Client: What is the target, and where does the binder sit on it?

Consultant: It is a bacterial DUF4177 domain-containing protein. The site combines an exposed strand edge with a neighbouring helix and a patch of aromatic and aliphatic side chains. All structures and binding outcomes here are computed, not measured.

Client: The target sequence is: MKWEYCTLEWLWNSSQIKINYPSGNEKLSQGSYNEIVNTLNELGAEGWESVNCVSGGNWLFWTLKRGF

The starting design, a 94-residue minibinder, is: SPSLRAVELVLPAEEPGGYGVTLTATVDDDTRDPFSEANFESRGATPEAAIRALEEMVRRARRRIEESDPLMAQALRMLVFILDIEIEVAEARQ

A model of the two together, with the target as the first chain:
């Protein structure tokens, strides 16, 4: 079984959302609570499962994995 | 002295009889030796049920310690916020 990983970062004070894909590509967007939930659901539909979520003072950071 | 807070949620894993979830809140600041940690775990028939049960435990714990350990209480508040997000995600996948 092989795994690949992506990360999802949300800075809620500036409403910035950033996804880093294993290809090295980024996806940048903006949104609040509903958009971060929608983003997680879109990643889930692509097979990504959250491994953990960590927090700092004004940001959340998810690590996600999927099999391929 | 500066204080550090770490919050980590390990998301629900399928187990015999349902789903289990574990969660750690860690306060690491210069005024403490040793380092403070709170651990929670719960189970449910579905991932959402496991997360909701965990959230209730965390909310109770936070209220209990809010005045006596404000750094840990802040960490637990972040856990509730993360758990609310994960409940929304779990609901969407049902």
């Amino acid at each position: 079984m092989k795994w690949e990983y992506c990360t999802l970062e949300w800075l809620w004070n500036s409403s910035q959302i950033k996804i880093n894909y294993p290809s090295g590509n980024e996806k940048l967007s903006q949104g609040s609570y509903n958009e971060i939930v929608n983003t997680l659901n879109e990643l889930g539909a692509e097979g990504w499962e959250s491994v953990n979520c960590v927090s700092g003072g004004n940001w959340l950071f998810w690590t996600l994995k999927r099999g391929f | 002295s500066p204080s550090l807070r770490a919050v980590e949620l390990v998301l629900p894993a399928e187990e015999p009889g349902g789903y289990g979830v574990t969660l750690t809140a860690t306060v690491d600041d210069d005024t403490r030796d040793p380092f403070s940690e709170a651990n929670f775990e719960s189970r449910g028939a579905t991932p959402e049920a496991a997360i909701r049960a965990l959230e209730e435990m965390v909310r109770r714990a936070r209220r209990r310690i809010e005045e006596s350990d404000p750094l840990m209480a802040q960490a637990l508040r972040m856990l509730v916020f993360i758990l609310d997000i994960e409940i929304e995600v779990a609901e969407a996948r049902q």

How do they meet?

Consultant: The binder's first strand pairs with the target's strand at Cys53, while its second helix lies against target Trp10, Trp12, Tyr33, Leu40, Leu60 and Trp62. Each mutant carries a swap in the binder and is compared with the working design, the best so far.

Client: Which is predicted to bind more tightly, the glutamate 86 to proline mutant or the starting design?

Consultant: The starting design, by far. Glu86, in the second helix, hydrogen-bonds to target Trp62, and the mutant has no reliable placement. Proline cannot make that bond and probably distorts the helix too.

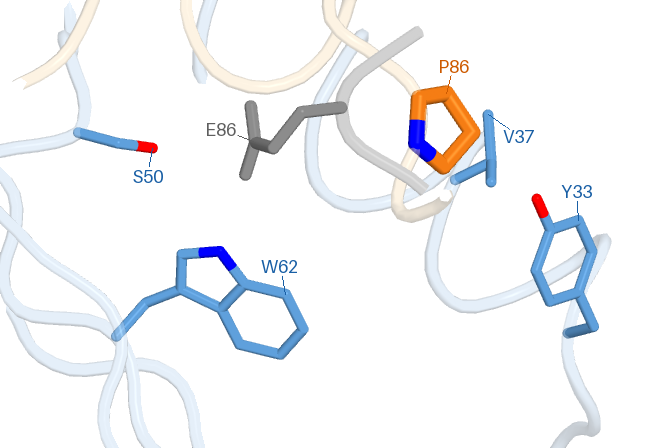
Glutamate 86 to proline, laid onto the earlier pose near target Tyr33, Ser50 and Trp62, with the old side chain gray, the new one orange and target residues blue. In every panel, a dashed line is a polar contact in that particular model; the text counts only contacts that most of the models share.

Client: Is isoleucine 85 to aspartate likely to harm binding?

Consultant: Yes, likely severely. Ile85 rests against target Tyr33 and Trp62, and with aspartate no convincing complex emerges. Burying a charge between aromatic rings is presumably costly.

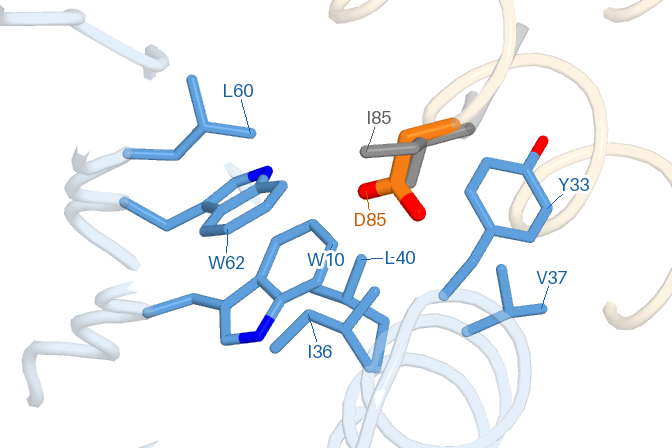
Isoleucine 85 to aspartate, laid onto the earlier pose near target Tyr33, Ile36 and Trp62.

Client: Is arginine 93 to valine favourable or unfavourable for binding?

Consultant: Unfavourable, as modelled. Arg93, at the helix's end, hydrogen-bonds to the backbone of target Leu40. Valine has neither the reach nor a side-chain donor, which may explain why its pose is uncertain.

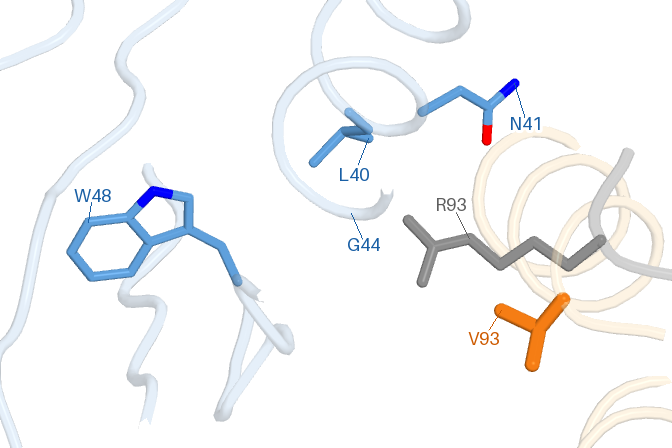
Arginine 93 to valine, with target Leu40, Gly44 and Trp48.

Client: Is the glutamate 8 to asparagine mutant predicted to bind more strongly?

Consultant: Yes, it appears to, and it becomes the working design. This first-strand position loses its hydrogen bond to target Asn52 but still touches Val54. Elsewhere, binder Asp84 gains contact with target Tyr33, and binder Ile85 with target Ile36, so the benefit may come from a better-seated helix.

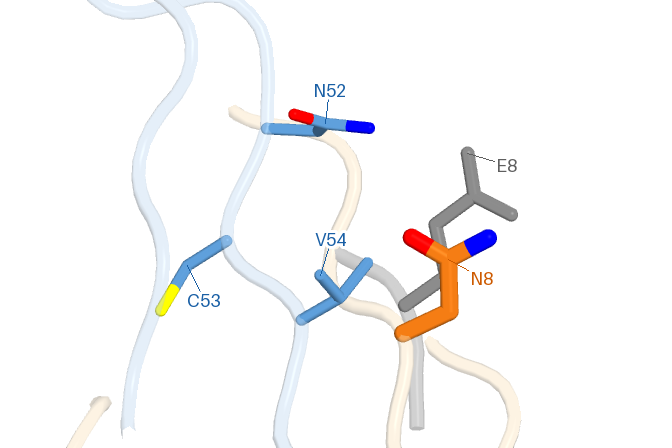
Glutamate 8 to asparagine, with target Asn52, Cys53 and Val54.

Client: Which should bind more tightly, the glutamate 88 to tyrosine mutant or the working design?

Consultant: The working design, by a wide predicted margin. From the helix, Glu88 hydrogen-bonds to target Tyr33 and lies against both it and Val37. The mutant cannot be placed reliably, perhaps because a rigid ring fits poorly there.

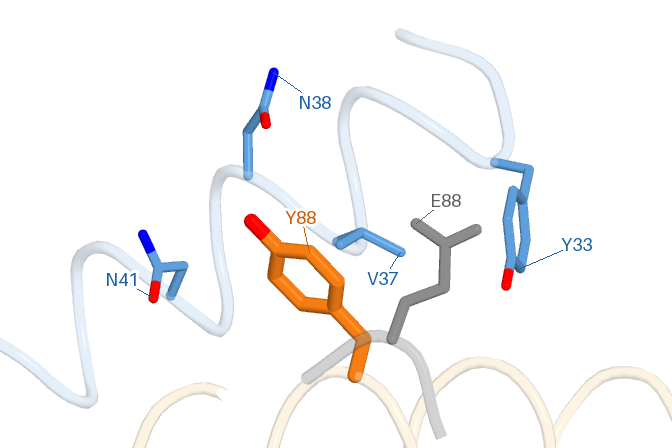
Glutamate 88 to tyrosine, with target Tyr33, Val37 and Asn41.

Client: Is proline 34 to valine likely to be harmful?

Consultant: No, likely beneficial, and it joins Asn8 in the working design. Neither residue at this third-strand position touches the target consistently, so contacts don't explain the gain. Valine generally suits strands better than proline, which may help the fold.

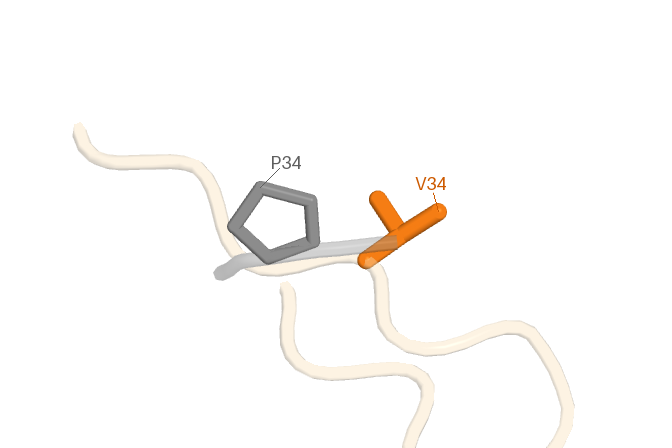
Proline 34 to valine, with the old binder laid onto the new pose and no target residue close enough to draw.

Client: Would you call phenylalanine 81 to leucine favourable or unfavourable?

Consultant: Strongly unfavourable, by prediction. Phe81 reaches from the helix to target Trp10, Tyr33, Ile36 and Leu60. Leucine keeps Tyr33 and picks up Trp12 but loses the rest, suggesting that this hollow needs a broad ring to fill it.

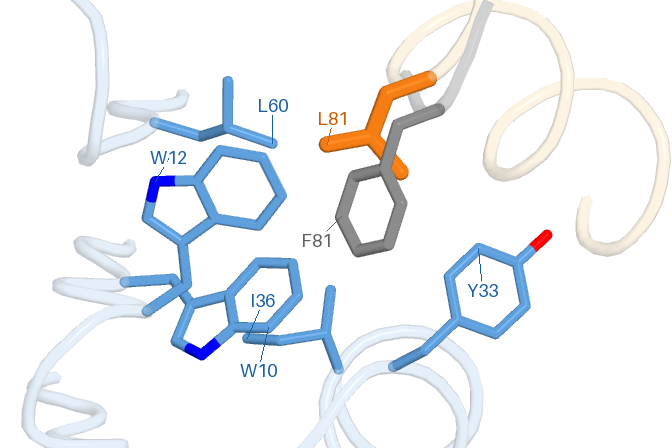
Phenylalanine 81 to leucine, with target Trp10, Trp12, Tyr33, Ile36 and Leu60.

Client: Is the valine 89 to tyrosine mutant expected to bind more strongly?

Consultant: No, it is expected to bind far more weakly. Val89, on the helix, makes a compact hydrophobic contact with target Leu40. Tyrosine yields no dependable pose and is probably too bulky.

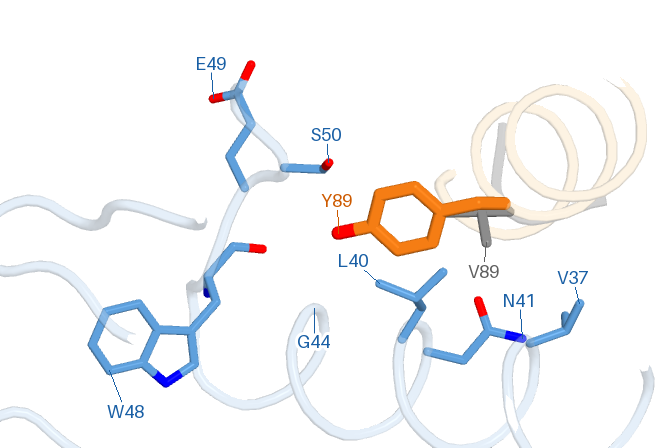
Valine 89 to tyrosine, with target Val37, Leu40 and Trp48.

Client: Compare leucine 9 to isoleucine with the working design: which is modelled as the tighter binder?

Consultant: The working design, by a long way. Both residues make the same backbone hydrogen bond with target Cys53, so the contacts leave this loss unexplained.

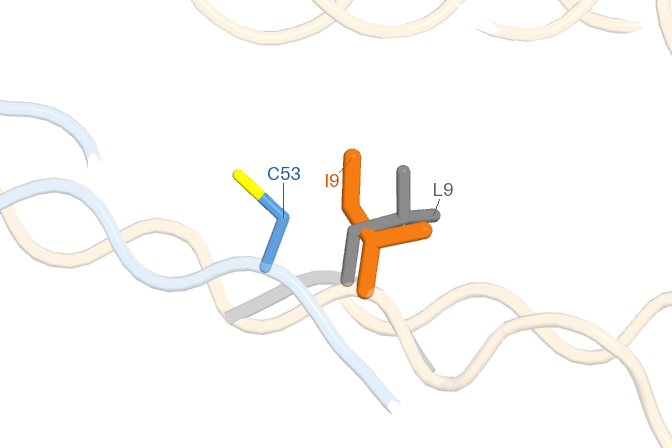
Leucine 9 to isoleucine, with target Cys53.

Client: Is glutamate 86 to asparagine likely to hurt?

Consultant: Yes, the predicted harm is large. Glu86 bonds to target Trp62, whereas asparagine leaves the docking uncertain. Since proline also fares badly, glutamate's reach and charge may both matter.

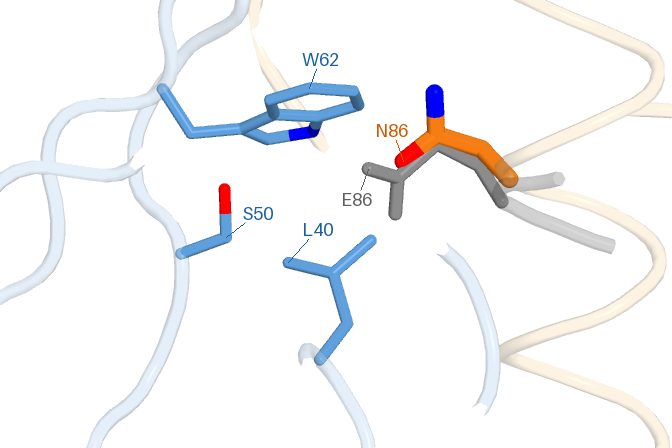
Glutamate 86 to asparagine, with target Leu40, Ser50 and Trp62.

Client: Is alanine 92 to serine favourable or unfavourable?

Consultant: Very unfavourable in the predictions. Ala92, late in the helix, only grazes target Asn41. Serine hydrogen-bonds to it, and binder Val89 gains target Val37, but binder Asp84 loses its packing against target Tyr33, as does binder Ile85 against target Val37. The new bond may come at the expense of the helix's fit.

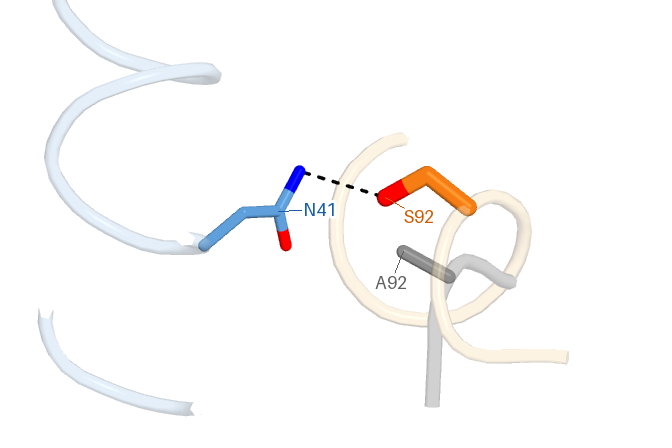
Alanine 92 to serine, with target Asn41.

Client: Is methionine 78 to leucine predicted to strengthen binding?

Consultant: No, it appears to weaken it greatly. In the working design, Met78 lies against target Leu60, while leucine meets Trp12 instead. Along the same helix, Phe81 also trades target Leu60 for Trp12, and Asp84 and Ile85 lose packing with target Tyr33 and Val37, respectively. Methionine's flexible, unbranched chain probably lets the helix settle better.

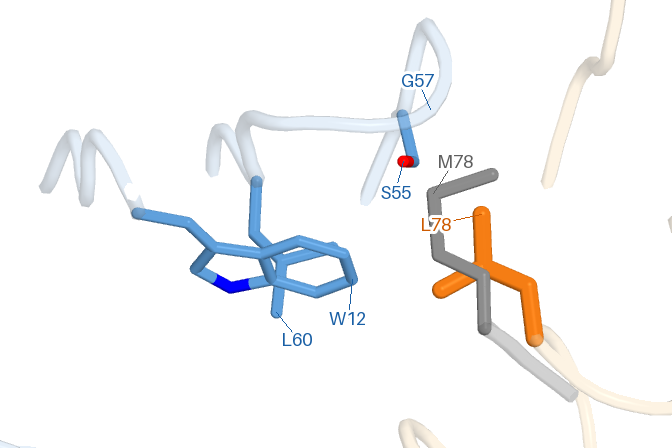
Methionine 78 to leucine, with target Trp12, Ser55 and Leu60.

Client: Between leucine 11 to threonine and the working design, which should bind more tightly?

Consultant: The working design is predicted to be far tighter. Leu11, in the first strand, rests on target Ser50 and Val51 and pairs with the Val51 backbone. Threonine gives no trustworthy pose, so the larger nonpolar side chain may hold that pairing in place.

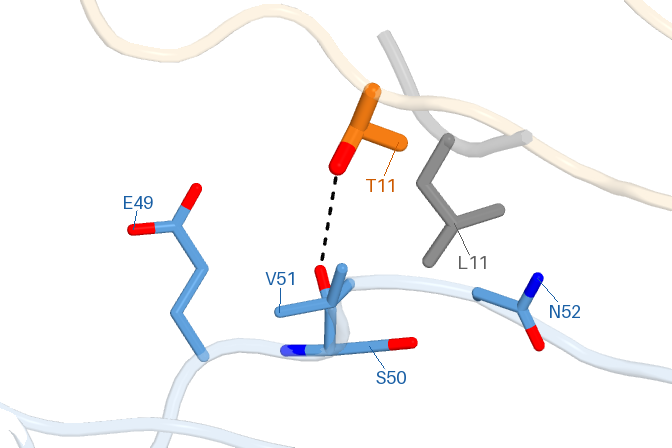
Leucine 11 to threonine, with target Ser50 and Val51.

Client: Is aspartate 84 to alanine likely to be harmful?

Consultant: No, likely neutral, and the working design keeps Asp84. Both residues touch target Tyr33 and hydrogen-bond to it through their own backbone, so the carboxylate seems dispensable.

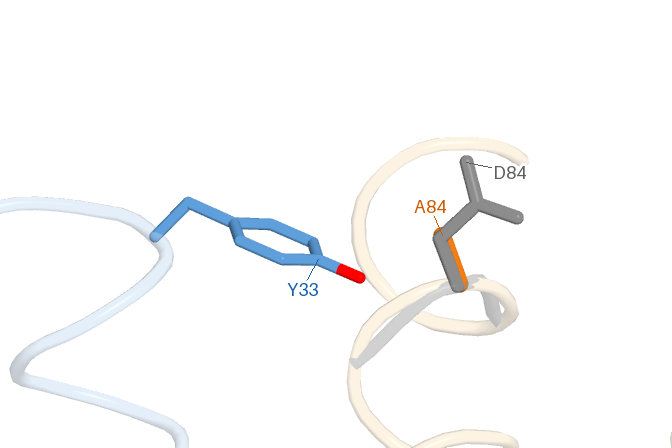
Aspartate 84 to alanine, with target Tyr33.

Client: Does arginine 5 to glutamine look favourable or unfavourable?

Consultant: Highly unfavourable, as computed. Arg5, in the first strand, merely brushes target Ser55, Gly56 and Gly57, yet the mutant has no clear docking position. Such light contacts don't account for the loss, though the positive charge might matter.

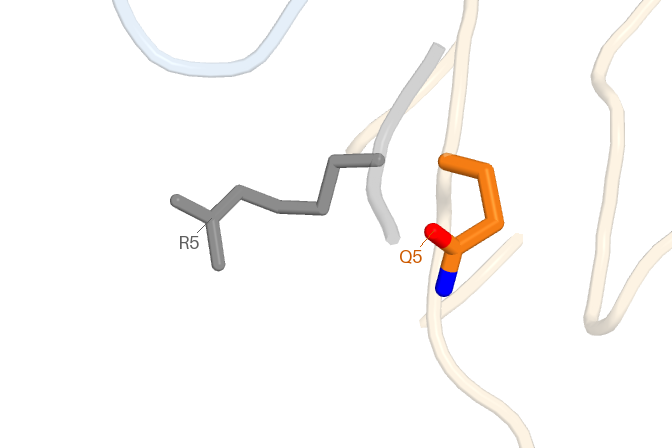
Arginine 5 to glutamine, with no target residue close enough to draw.

Client: Is the leucine 9 to methionine mutant predicted to bind more strongly?

Consultant: No, it appears much weaker. Leucine's backbone bond with target Cys53 gives way to a glancing contact with Val51, and binder Leu11 loses its own backbone bond to that valine. Together with the isoleucine result, this suggests that leucine's particular shape supports the strand.

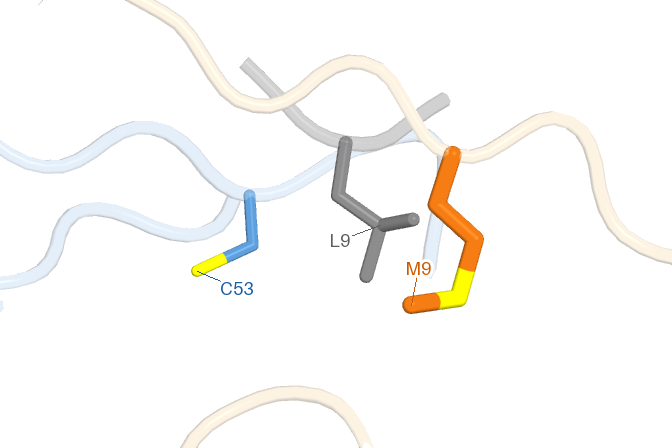
Leucine 9 to methionine, with target Cys53.

Client: Which is expected to bind more tightly, the glutamate 86 to phenylalanine mutant or the working design?

Consultant: The working design, by a large margin. Phenylalanine cannot replace glutamate's hydrogen bond to target Trp62, and no credible pose emerges. As with proline and asparagine, the missing carboxylate is a plausible cause.

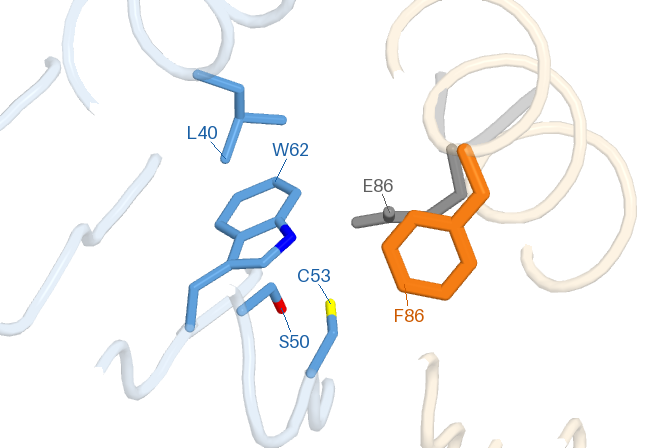
Glutamate 86 to phenylalanine, with target Leu40, Ser50 and Trp62.

Client: Is alanine 92 to aspartate likely to harm binding?

Consultant: Yes, likely a great deal. Where alanine hardly reaches target Asn41, aspartate presses against it and forms a hydrogen bond. However, binder Asp84 and Glu88 lose packing with target Tyr33, and binder Ile85 with target Val37. As with serine, engaging Asn41 seems to unseat the helix.

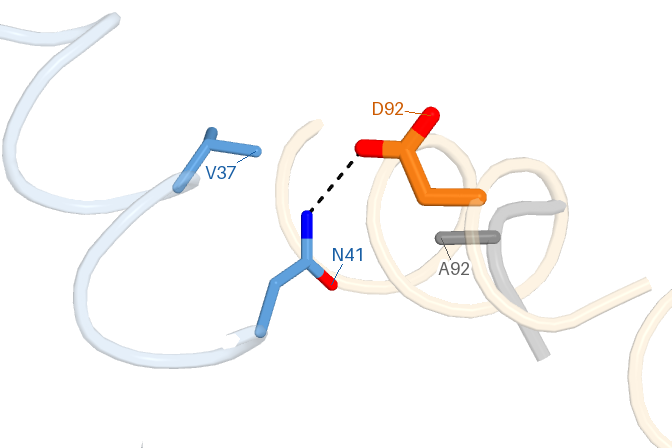
Alanine 92 to aspartate, with target Val37 and Asn41.

Client: Is arginine 32 to glycine favourable or unfavourable?

Consultant: Strongly favourable in the predictions, and the swap is kept. Neither residue makes lasting contact with the target, but the pose shifts. In the first strand, Val7 and Leu9 lose their backbone bonds to target Ser55 and Cys53, and Leu11 leaves target Ser50. The third strand takes over: its Phe35 lies against target Val54 and Ser55, and its Ser36 pairs with the Ser55 backbone. Glycine's flexibility may let this strand reach the target's edge.

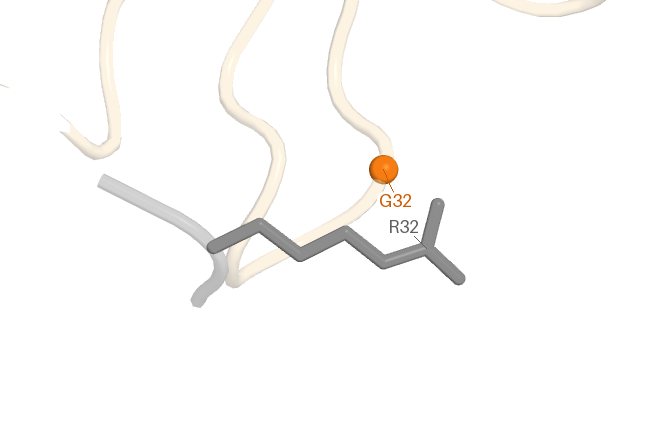
Arginine 32 to glycine, with the old binder laid onto the new pose and no target residue close enough to draw.

Client: Which design is best overall?

Consultant: The one combining glutamate 8 to asparagine, proline 34 to valine and arginine 32 to glycine. It is predicted to bind far better than the start, with a confidently modelled interface.

Its sequence is: SPSLRAVNLVLPAEEPGGYGVTLTATVDDDTGDVFSEANFESRGATPEAAIRALEEMVRRARRRIEESDPLMAQALRMLVFILDIEIEVAEARQ

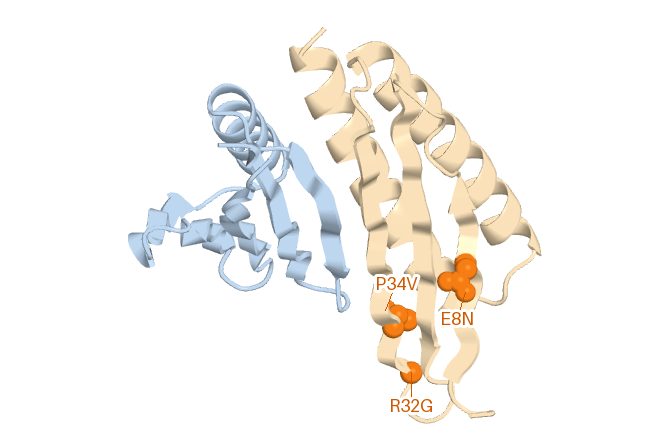
The whole final complex, with the target pale blue, the binder pale orange and the side chains that differ from the start as orange spheres.

Client: So what does this target want from a binder?

Consultant: The predictions favour a strand paired along its exposed edge. In the best design, binder Ser36, Ala38 and Phe40 make backbone bonds with target Ser55, Cys53 and Val51, respectively. Binder Phe35 and Phe40 add aromatic packing, while Glu37 and Asn39 hydrogen-bond to target Asn52. Binder Gly32 and Val34 seem to help indirectly.

They also favour a closely fitting hydrophobic helix face: flexible Met78, aromatic Phe81, aliphatic Ile82 and Ile85, and compact Val89, together covering target Trp10, Trp12, Tyr33, Leu40, Leu60 and Trp62. Long polar side chains secure the rim, with binder Glu86 bonding to target Ser50 and Trp62, Glu88 to target Tyr33, and Arg93 now to the backbone of target Trp48.

The cautions come from the earlier pose, which also prefers binder Arg5, Leu9 and Leu11 and tolerates alanine at 84. On the binder's helix, the predictions argue against leucine at 78 or 81, aspartate at 85, replacing Glu86, tyrosine at 88 or 89, and valine at 93. They also favour alanine over serine or aspartate at 92, where an added hydrogen bond comes with lost packing.